Side-chain substitutions in an antibody Fv directed at a B12-binding domain-containing protein

The target, a B12-binding domain-containing protein from Methanosarcinaceae (possibly a single domain of it), has the sequence: MSKEEMLKELSDAVISCKKDAVIAAVEKARSEGIPPAEIIEKGLAAGMNEVGILFERGKLFLPHVMMAAGAMEAGVNLLEADLPKDSVSKKLGVIVNGTV

The starting Fv has the sequence: VH: QVQLQQSDAELVKPGASVKISCKASGYTFTWFLMHWAKQKPEQGLEWIGYIYPLNGETKYNEKFKGKATLTADKSSSTAYMQLNSLTSEDSAVYFCKRGAFRHWGQGTTLTVSS VL: DIQMTQSPASLSVSVGETVTITCRASENIDDNLAWYQQKQGKSPQLLVYAADNLADGVPSRFSGSGSGTQYSLKINSLQSEDFGSYYCQHYGGGPLTFGGGTRLEIK

Backbone model:
């Protein structure tokens, strides 16, 4: 599976609000050695940005946005397991503030 | 693919020191913690500590402070664990592992024999 | 420090039986739990991560469950290749903590 396909899988999983799908997609990308920053920015955050666009257009509502954010957070927790405490939280704080 | 190749088994005398290596390939060495674990024969696994190869940050299980020293060489993508003042209680298989779960080295058997 | 209490320490069972191994954490670990199988002389092999996510290539007769402080690994219709040792592992705070292990033996 290509890097681009794995990044799309990450974004699609966030859009679908499927926590287990996000966890599986993050683990796959992580185990293949994709940089944590790319997993976050080009996979998870890209998906969350699409959720935001759909919400703005009235295609999704606040419960969906909250569920998508929760699914994204579950995936980020896996990335934190590989790094010193707070390393991923700092990057996530920047992305979440910019997305929503 | 991710590989962690550990150095060969060691047979040493009490009081000596040993340095076990773990050469990483198939991923960016500086992106992930490198953990070390001990397993005595027919016993469970004990976490020794980690090193973050990017900046050299370490954290140790209190039980292994003074016993184990973790280092990493970014240029060779190799992590090291030095064990000092060896006793028979240090006889075990030692593993390196990338990140919190999944990728393990093959193990290095240390035998401390009088 | 988080303590992981794994039970039972050993089981003697027959092929075809269903086995459940449990792991109790001293505090909530938020599903940051993996299960491993270890054959004698080999490194641990991942079965389950994030409490209930089956690793790629692991047979579907394995499943993980639980939340908070209580977690389980279930093996349905035990096969001869499933005998060995099993460990739970917590990973959510930087340090790793392992359960004491379960030795699964042929009856």
């Amino acid at each position: 599976m290509s890097k681009e396909e794995m990044l799309k899988e990450l974004s699609d999983a966030v859009i679908s609000c499927k926590k287990d799908a996000v966890i599986a997609a993050v683990e796959k990308a992580r185990s293949e050695g994709i940089p944590p920053a790319e997993i976050i920015e080009k996979g998870l955050a890209a998906g969350m940005n699409e959720v935001g666009i759909l919400f703005e257009r009235g295609k999704l509502f606040l419960p969906h946005v909250m569920m998508a954010a929760g699914a994204m957070e579950a995936g980020v927790n896996l990335l934190e397991a590989d790094l010193p405490k707070d390393s991923v939280s700092k990057k996530l704080g920047v992305i979440v503030n910019g997305t929503v | 693919q991710v590989q962690l190749q550990q150095s060969d088994a060691e047979l040493v005398k009490p009081g000596a020191s040993v340095k076990i290596s773990c050469k990483a390939s198939g991923y960016t060495f500086t992106w992930f913690l490198m953990h070390w674990a001990k397993q005595k024969p027919e016993q469970g696994l004990e976490w020794i500590g980690y090193i973050y190869p990017l900046n050299g940050e370490t954290k140790y299980n209190e039980k292994f402070k003074g016993k184990a020293t973790l280092t990493a060489d970014k240029s060779s993508s190799t992590a090291y664990m030095q064990l000092n003042s060896l006793t028979s209680e240090d006889s075990a298989v030692y593993f390196c592992k990338r990140g919190a779960f999944r990728h393990w080295g093959q193990g290095t058997t240390l035998t401390v024999s009088s | 420090d988080i303590q992981m209490t794994q039970s039972p320490a050993s089981l003697s069972v027959s092929v075809g039986e269903t086995v459940t191994i449990t792991c109790r954490a001293s505090e909530n670990i938020d599903d940051n739990l993996a299960w491993y199988q270890q054959k004698q002389g080999k490194s641990p092999q991942l079965l389950v991560y994030a409490a209930d996510n089956l690793a790629d290539g692991v047979p579907s007769r394995f499943s993980g469950s639980g939340s908070g402080t209580q977690y389980s690994l279930k093996i349905n219709s035990l096969q001869s290749e499933d005998f060995g040792s099993y460990y739970c592992q917590h990973y959510g705070g930087g340090p790793l903590t392992f359960g004491g292990g379960t030795r699964l033996e042929i009856k």

Fv residues are marked HC (heavy chain) or LC (light chain) and numbered sequentially along each chain; unmarked residues belong to the target. All structures and outcomes here are computed, and none is measured.

The site comprises a helical face bearing D20, I23, E27 and R30, the nearby P35 and P36, and a stretch from N77 to K85 that includes the A81–P84 loop. Initially, the heavy chain meets this loop and the prolines, while both chains share the helix. Each design is made from the incumbent, the best design so far, and compared with it.

If HC F101Y and LC D52N are introduced, the target is predicted to find the Fv a looser partner. In the incumbent, HC F101 lies against E27, R30 and L78, with a backbone hydrogen bond to R30, and LC D52 sits near the similarly charged D20. The variant cannot be placed reliably. Removing a like charge should be benign, so the added hydroxyl is the likelier, though unproven, liability.

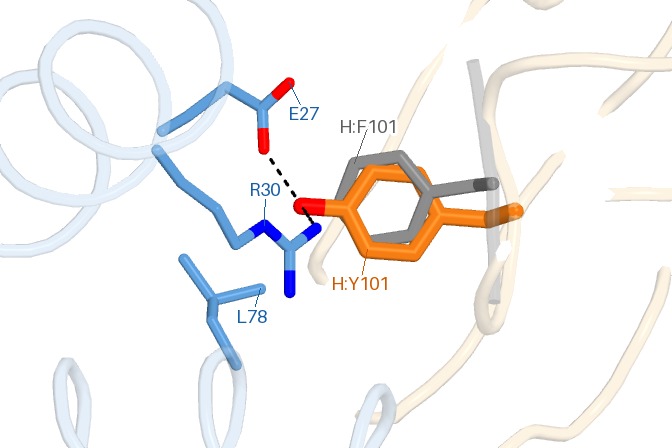
HC F101Y beside E27, R30 and L78, with the old side chain gray, the new one orange and target residues blue. These views use one predicted model apiece and draw its polar contacts as dashes; the text goes by what most predictions agree on, which may be fewer bonds.

With HC Y52H and LC Y49D present, the modelled hold on the target loosens greatly. HC Y52 covers L83 and P84, and the framework residue LC Y49 rests on I23 and E27. No dependable pose emerges. Both replacements offer less nonpolar surface, and the aspartate may also repel E27.

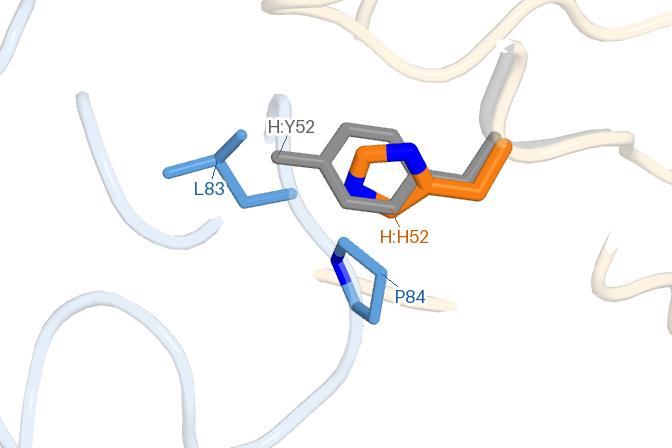
HC Y52H near L83 and P84, overlaid on the earlier pose.

Predicted binding strength for the HC L33Y variant is far lower than for the incumbent. This CDR-H1 leucine nestles against D82, L83 and P84, and its backbone hydrogen-bonds to that of D82. The variant's placement is uncertain, but as the only mutation, tyrosine is responsible, perhaps because its ring is too large to let the backbones meet.

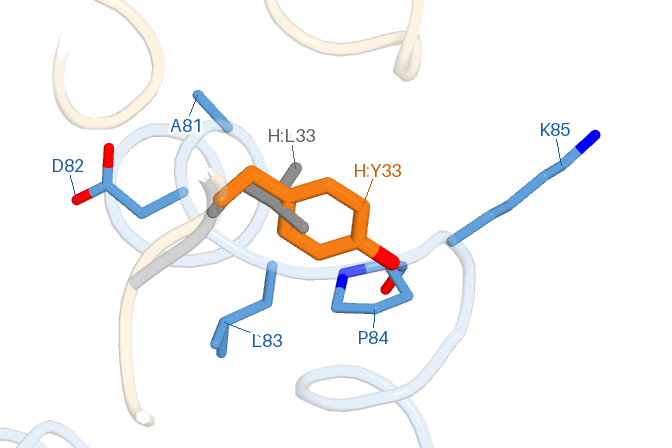
HC L33Y beside residues A81 to K85, overlaid on the earlier pose.

Given HC Y52W, HC F101E and LC Y49H, the target is expected to find a much looser partner. Three aromatic contacts change together, and the complex is no longer well defined. Glutamate at HC 101 would put negative charge beside E27 and the nonpolar L78, although the bulkier tryptophan or smaller histidine could also contribute.

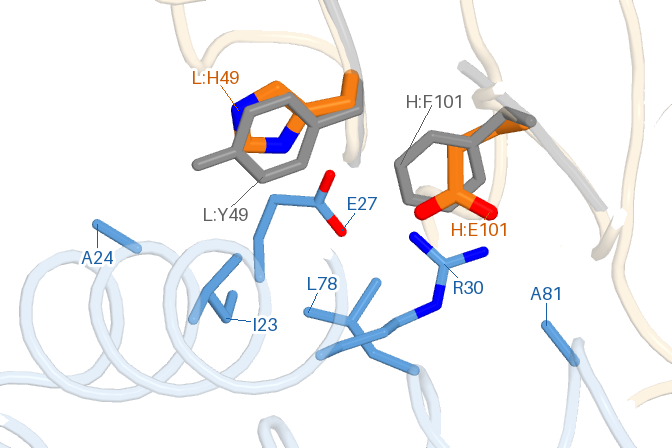
HC F101E and LC Y49H near I23, E27, R30 and L78, overlaid on the earlier pose.

Provided HC F32W, LC D30N and LC N53F are present, the predicted hold tightens, and this design becomes the incumbent. The tryptophan keeps the phenylalanine's contact with D82 and also reaches R30. LC F53 lies against D20 and I23, which the asparagine only grazed. LC 30 has no persistent contact in either form, and HC R102 loses its packing against E27 while keeping the salt bridge. The added aromatic surface plausibly explains the gain, though the contributions cannot be separated.

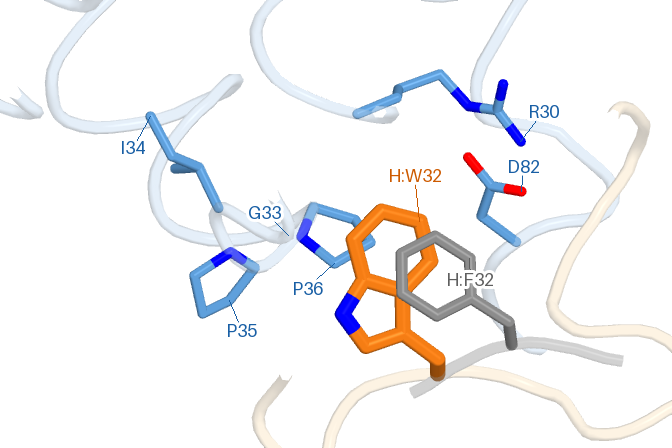
HC F32W among R30, P35, P36 and D82.

Computed binding for the variant carrying HC R102T and LC G93Q falls far below the incumbent's, and its pose is unresolved. Threonine is too short and lacks the charge to replace the salt bridge between HC R102 and E27. Glutamine also adds bulk where LC G93 only brushed K85, so the loss may have either origin.

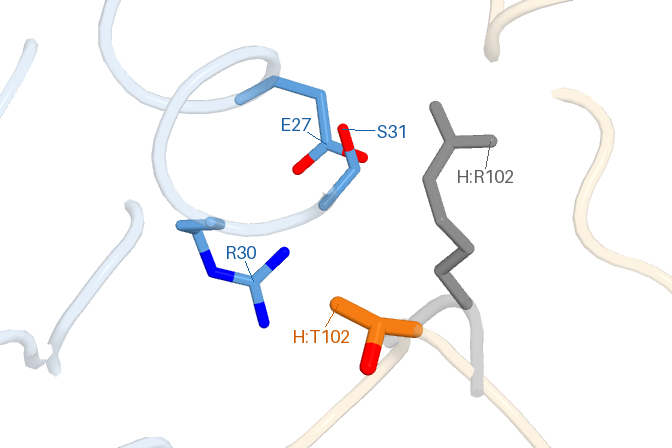
HC R102T near E27, R30 and S31, overlaid on the earlier pose.

If HC G99R is engineered in, the Fv is predicted to be a far looser partner. The glycine only skims D82, whereas the arginine forms salt bridges with E27 and D82, and HC W32 gains contact with L79 and L83. However, the arginine also presses against the positive R30. Repulsion or crowding at this point in CDR-H3 may outweigh the new contacts, so additional salt bridges need not mean improvement.

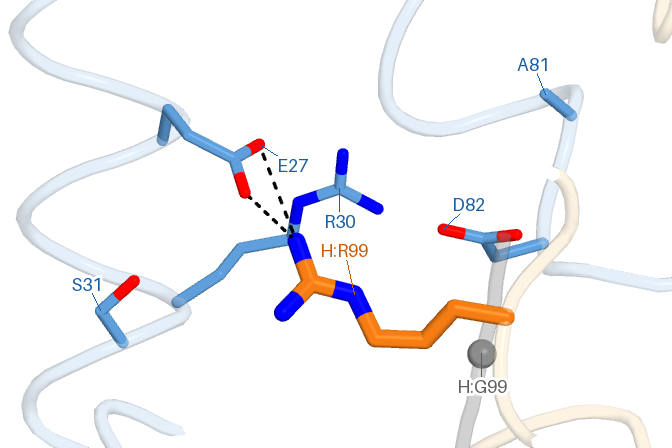
HC G99R among E27, R30 and D82.

With HC L33Q and LC G94A, the expected hold weakens sharply and no reliable pose is found. LC G94 has no lasting target contact, which directs suspicion toward HC 33. A polar amide probably suits L83 and P84 less well than leucine, although alanine could also alter the shape of CDR-L3.

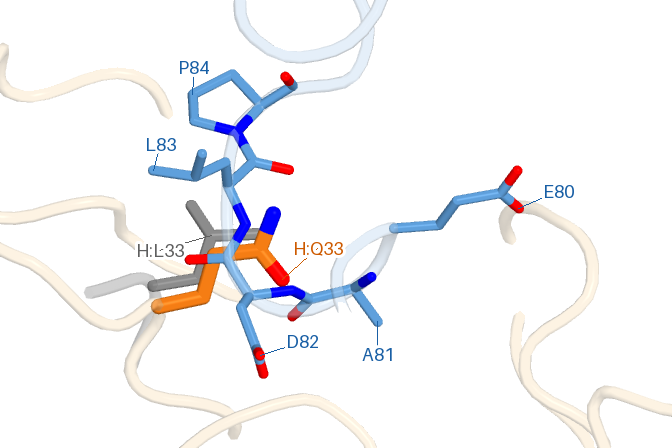
HC L33Q beside residues E80 to P84, overlaid on the earlier pose.

Predicted binding for the LC D52S and LC G92K variant is stronger than for the incumbent, which it replaces. LC 52 makes no consistent contact before or after. The lysine comes just within reach of E80, where glycine had no steady contact, and LC N32 gains a hydrogen bond to E80. Both mutations make the light chain less negative, which may suit a surface bearing D20 and E80.

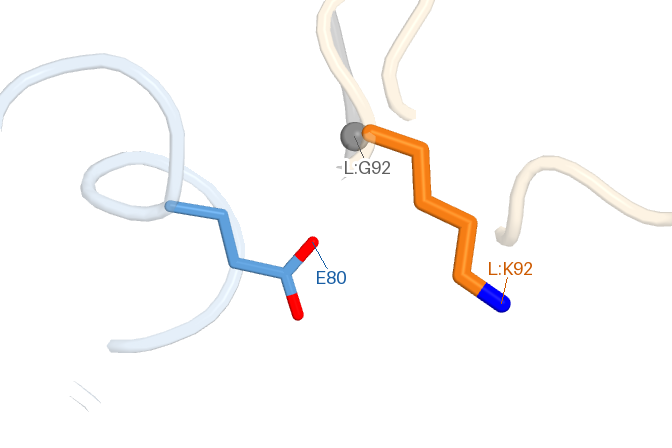
LC G92K beside E80.

When HC A100G is introduced, the target is predicted to find a tighter partner, and the mutation is carried forward. The alanine's contact with A81 disappears, but the backbone hydrogen bond to D82 remains. HC L33 now reaches A81, and LC Y91 reaches L78. HC W32 loses contact with G33, and HC R98 moves away from R30, giving up both a hydrogen bond and a like-charge encounter. Removing the methyl group apparently lets neighboring residues settle more favorably.

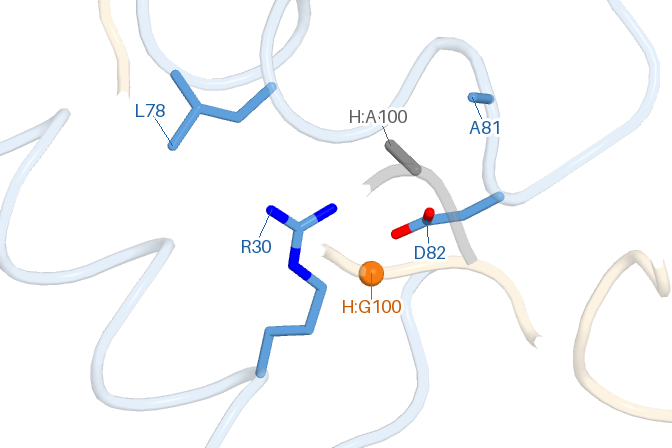
HC A100G among R30, L78, A81 and D82.

Provided HC W32F and LC K92G are present, restoring two starting residues, the computed hold loosens greatly. Phenylalanine retains R30 and D82 but misses P36, which the tryptophan now touches. LC 92 stays marginal to E80, yet the backbone hydrogen bond from LC G93 to E80 is lost. So are the contacts of HC L33 with A81 and LC Y49 with L78, although HC F101 regains L78. At least one of the two replaced residues seems to support the wider fit.

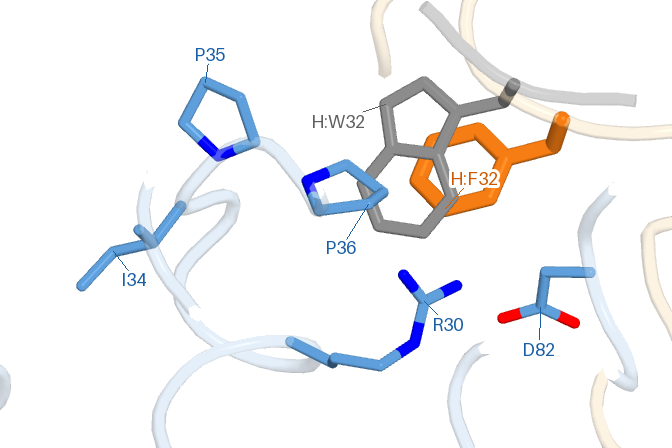
HC W32F near R30, P36 and D82.

Binding for the HC W31Y and HC G100S variant is predicted to be weaker than for the incumbent. Tyrosine rests on P35 as tryptophan did. Serine keeps the backbone bond to D82 and adds hydrogen bonds to R30 and D82, while HC F101 picks up L78. These contacts do not explain the decline, though a cost for any side chain at HC 100 would agree with the alanine result.

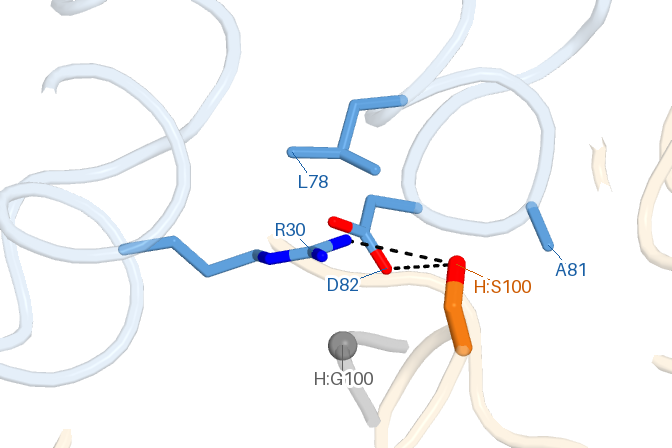
HC G100S among R30, L78, A81 and D82.

If LC N32L, LC Y49Q and LC Y91V are combined, the modelled Fv is a much looser partner, with no trustworthy pose. In the incumbent, LC N32 touches N77, LC Y49 spans I23, E27 and L78, and LC Y91 covers N77 and L78. Losing both rings probably strips the cover from L78, but no single mutation can be blamed.

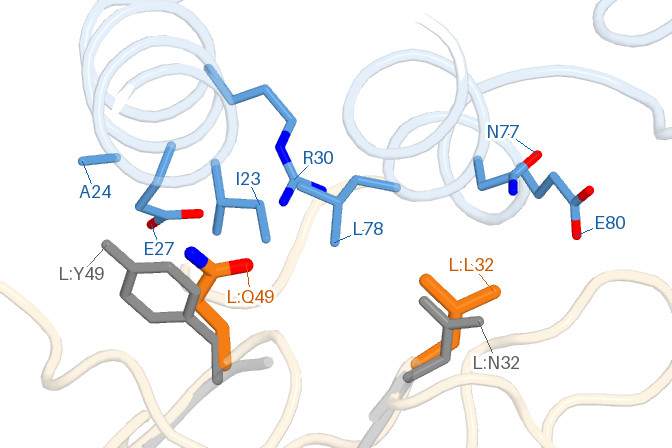
LC Y49Q and LC N32L near I23, E27, N77, L78 and E80.

With HC W32H, HC Y52L and HC G100Q, the predicted hold slackens greatly and the Fv's position becomes uncertain. The first two mutations shrink the rings lying over R30, P36 and D82 and over L83 and P84. The third inserts a long side chain where the backbone bonds to D82. Any of these could disrupt the fit.

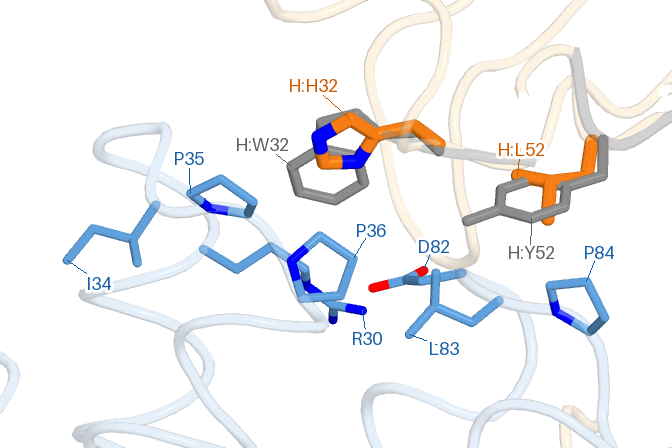
HC W32H and HC Y52L near R30, P36 and D82 to P84, overlaid on the earlier pose.

Expected binding strength for the HC W31Y and LC F53N variant is far below the incumbent's. Tyrosine again preserves the P35 contact, whereas asparagine gives up D20 and only grazes I23. Since HC W31Y previously accompanied a milder decline, the missing phenylalanine is probably an important part of this one.

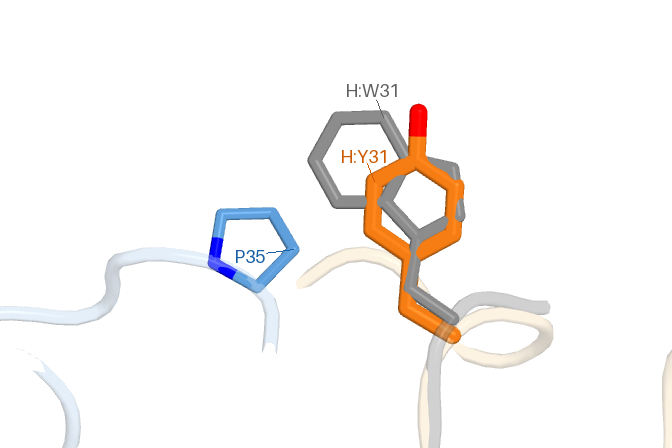
HC W31Y beside P35.

Given HC G100L, HC F101L and LC Y91R, the target is predicted to find a far looser partner, bound in a different pose. HC 100 exchanges its bond to D82 for contacts with R30 and S31, and HC 101 moves from E27 and R30 to S31. The arginine abandons N77 and L78 for a salt bridge with E27 and hydrogen bonds to R30 and S31. These new interactions apparently cannot compensate for the original arrangement.

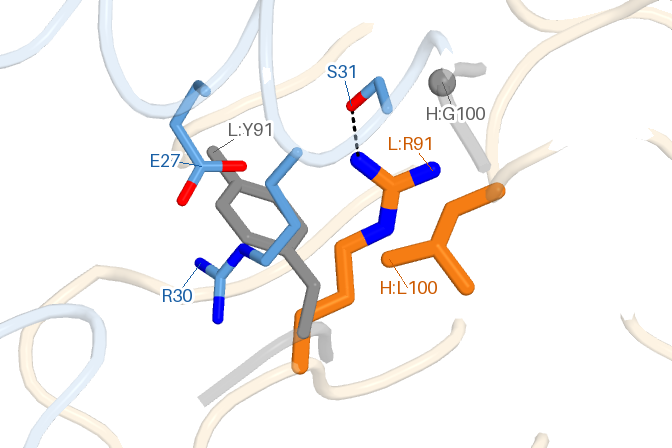
LC Y91R and HC G100L near E27, R30 and S31, with the old binder overlaid on the new pose.

Provided HC W31Y, HC W32Y and HC L33I are present, the computed hold loosens substantially. HC Y31 keeps P35, and isoleucine reproduces the leucine's contacts, including the backbone bond. HC Y32 retains P36 and D82 but loses R30, and HC F101 loses E27. The smaller ring at HC 32 may matter, but these modest changes only partly explain so large a decline.

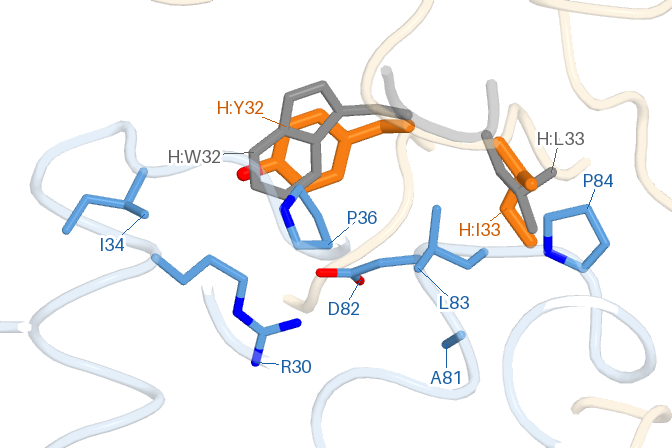
HC L33I and HC W32Y near R30, P36 and A81 to P84.

Predicted binding for the HC W32H and HC G100L variant is far weaker than for the incumbent, and no pose is well supported. Histidine probably cannot span R30, P36 and D82 as tryptophan does, and leucine may crowd the backbone's approach to D82.

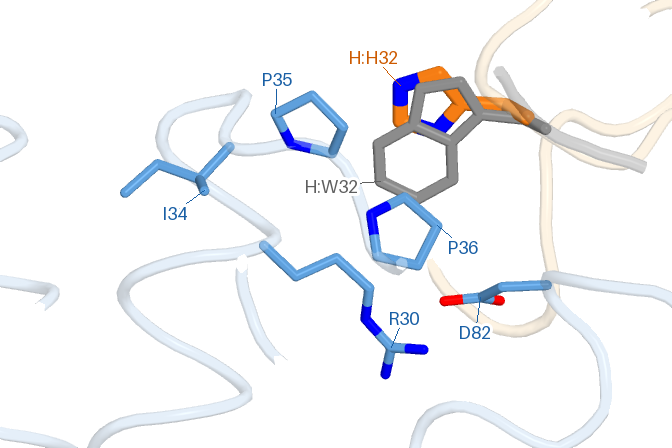
HC W32H near R30, P36 and D82, overlaid on the earlier pose.

The best design overall is therefore the one completed by HC A100G, which also carries HC F32W and LC D30N, D52S, N53F and G92K. It is predicted to bind far more strongly than the starting Fv, with a confidently modelled interface.

Its sequence is: VH: QVQLQQSDAELVKPGASVKISCKASGYTFTWWLMHWAKQKPEQGLEWIGYIYPLNGETKYNEKFKGKATLTADKSSSTAYMQLNSLTSEDSAVYFCKRGGFRHWGQGTTLTVSS VL: DIQMTQSPASLSVSVGETVTITCRASENINDNLAWYQQKQGKSPQLLVYAASFLADGVPSRFSGSGSGTQYSLKINSLQSEDFGSYYCQHYKGGPLTFGGGTRLEIK

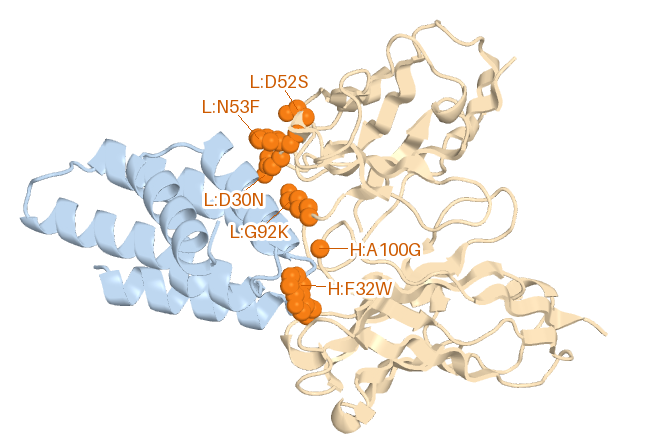
The final complex, with the target pale blue, the Fv pale orange and side chains that differ from the start as orange spheres.

The predictions favor a close backbone approach to D82, with leucine at HC 33 against the A81–P84 loop and glycines at HC 99 and HC 100. Around this center they favor aromatic cover: HC W31 on P35, HC W32 across R30, P36 and D82, HC Y52 on L83 and P84, and HC F101 on E27 and R30, with LC Y49, F53 and Y91 over I23 and L78. Positive charge appears suitable at HC 102, paired with E27, and perhaps at LC 92, near E80. Many of these preferences rest on combined mutations and remain inferences. The predictions disfavor tyrosine at HC 33, arginine at HC 99, side chains at HC 100, and smaller or more polar replacements for the aromatic residues, even when a mutation offers new hydrogen bonds or salt bridges.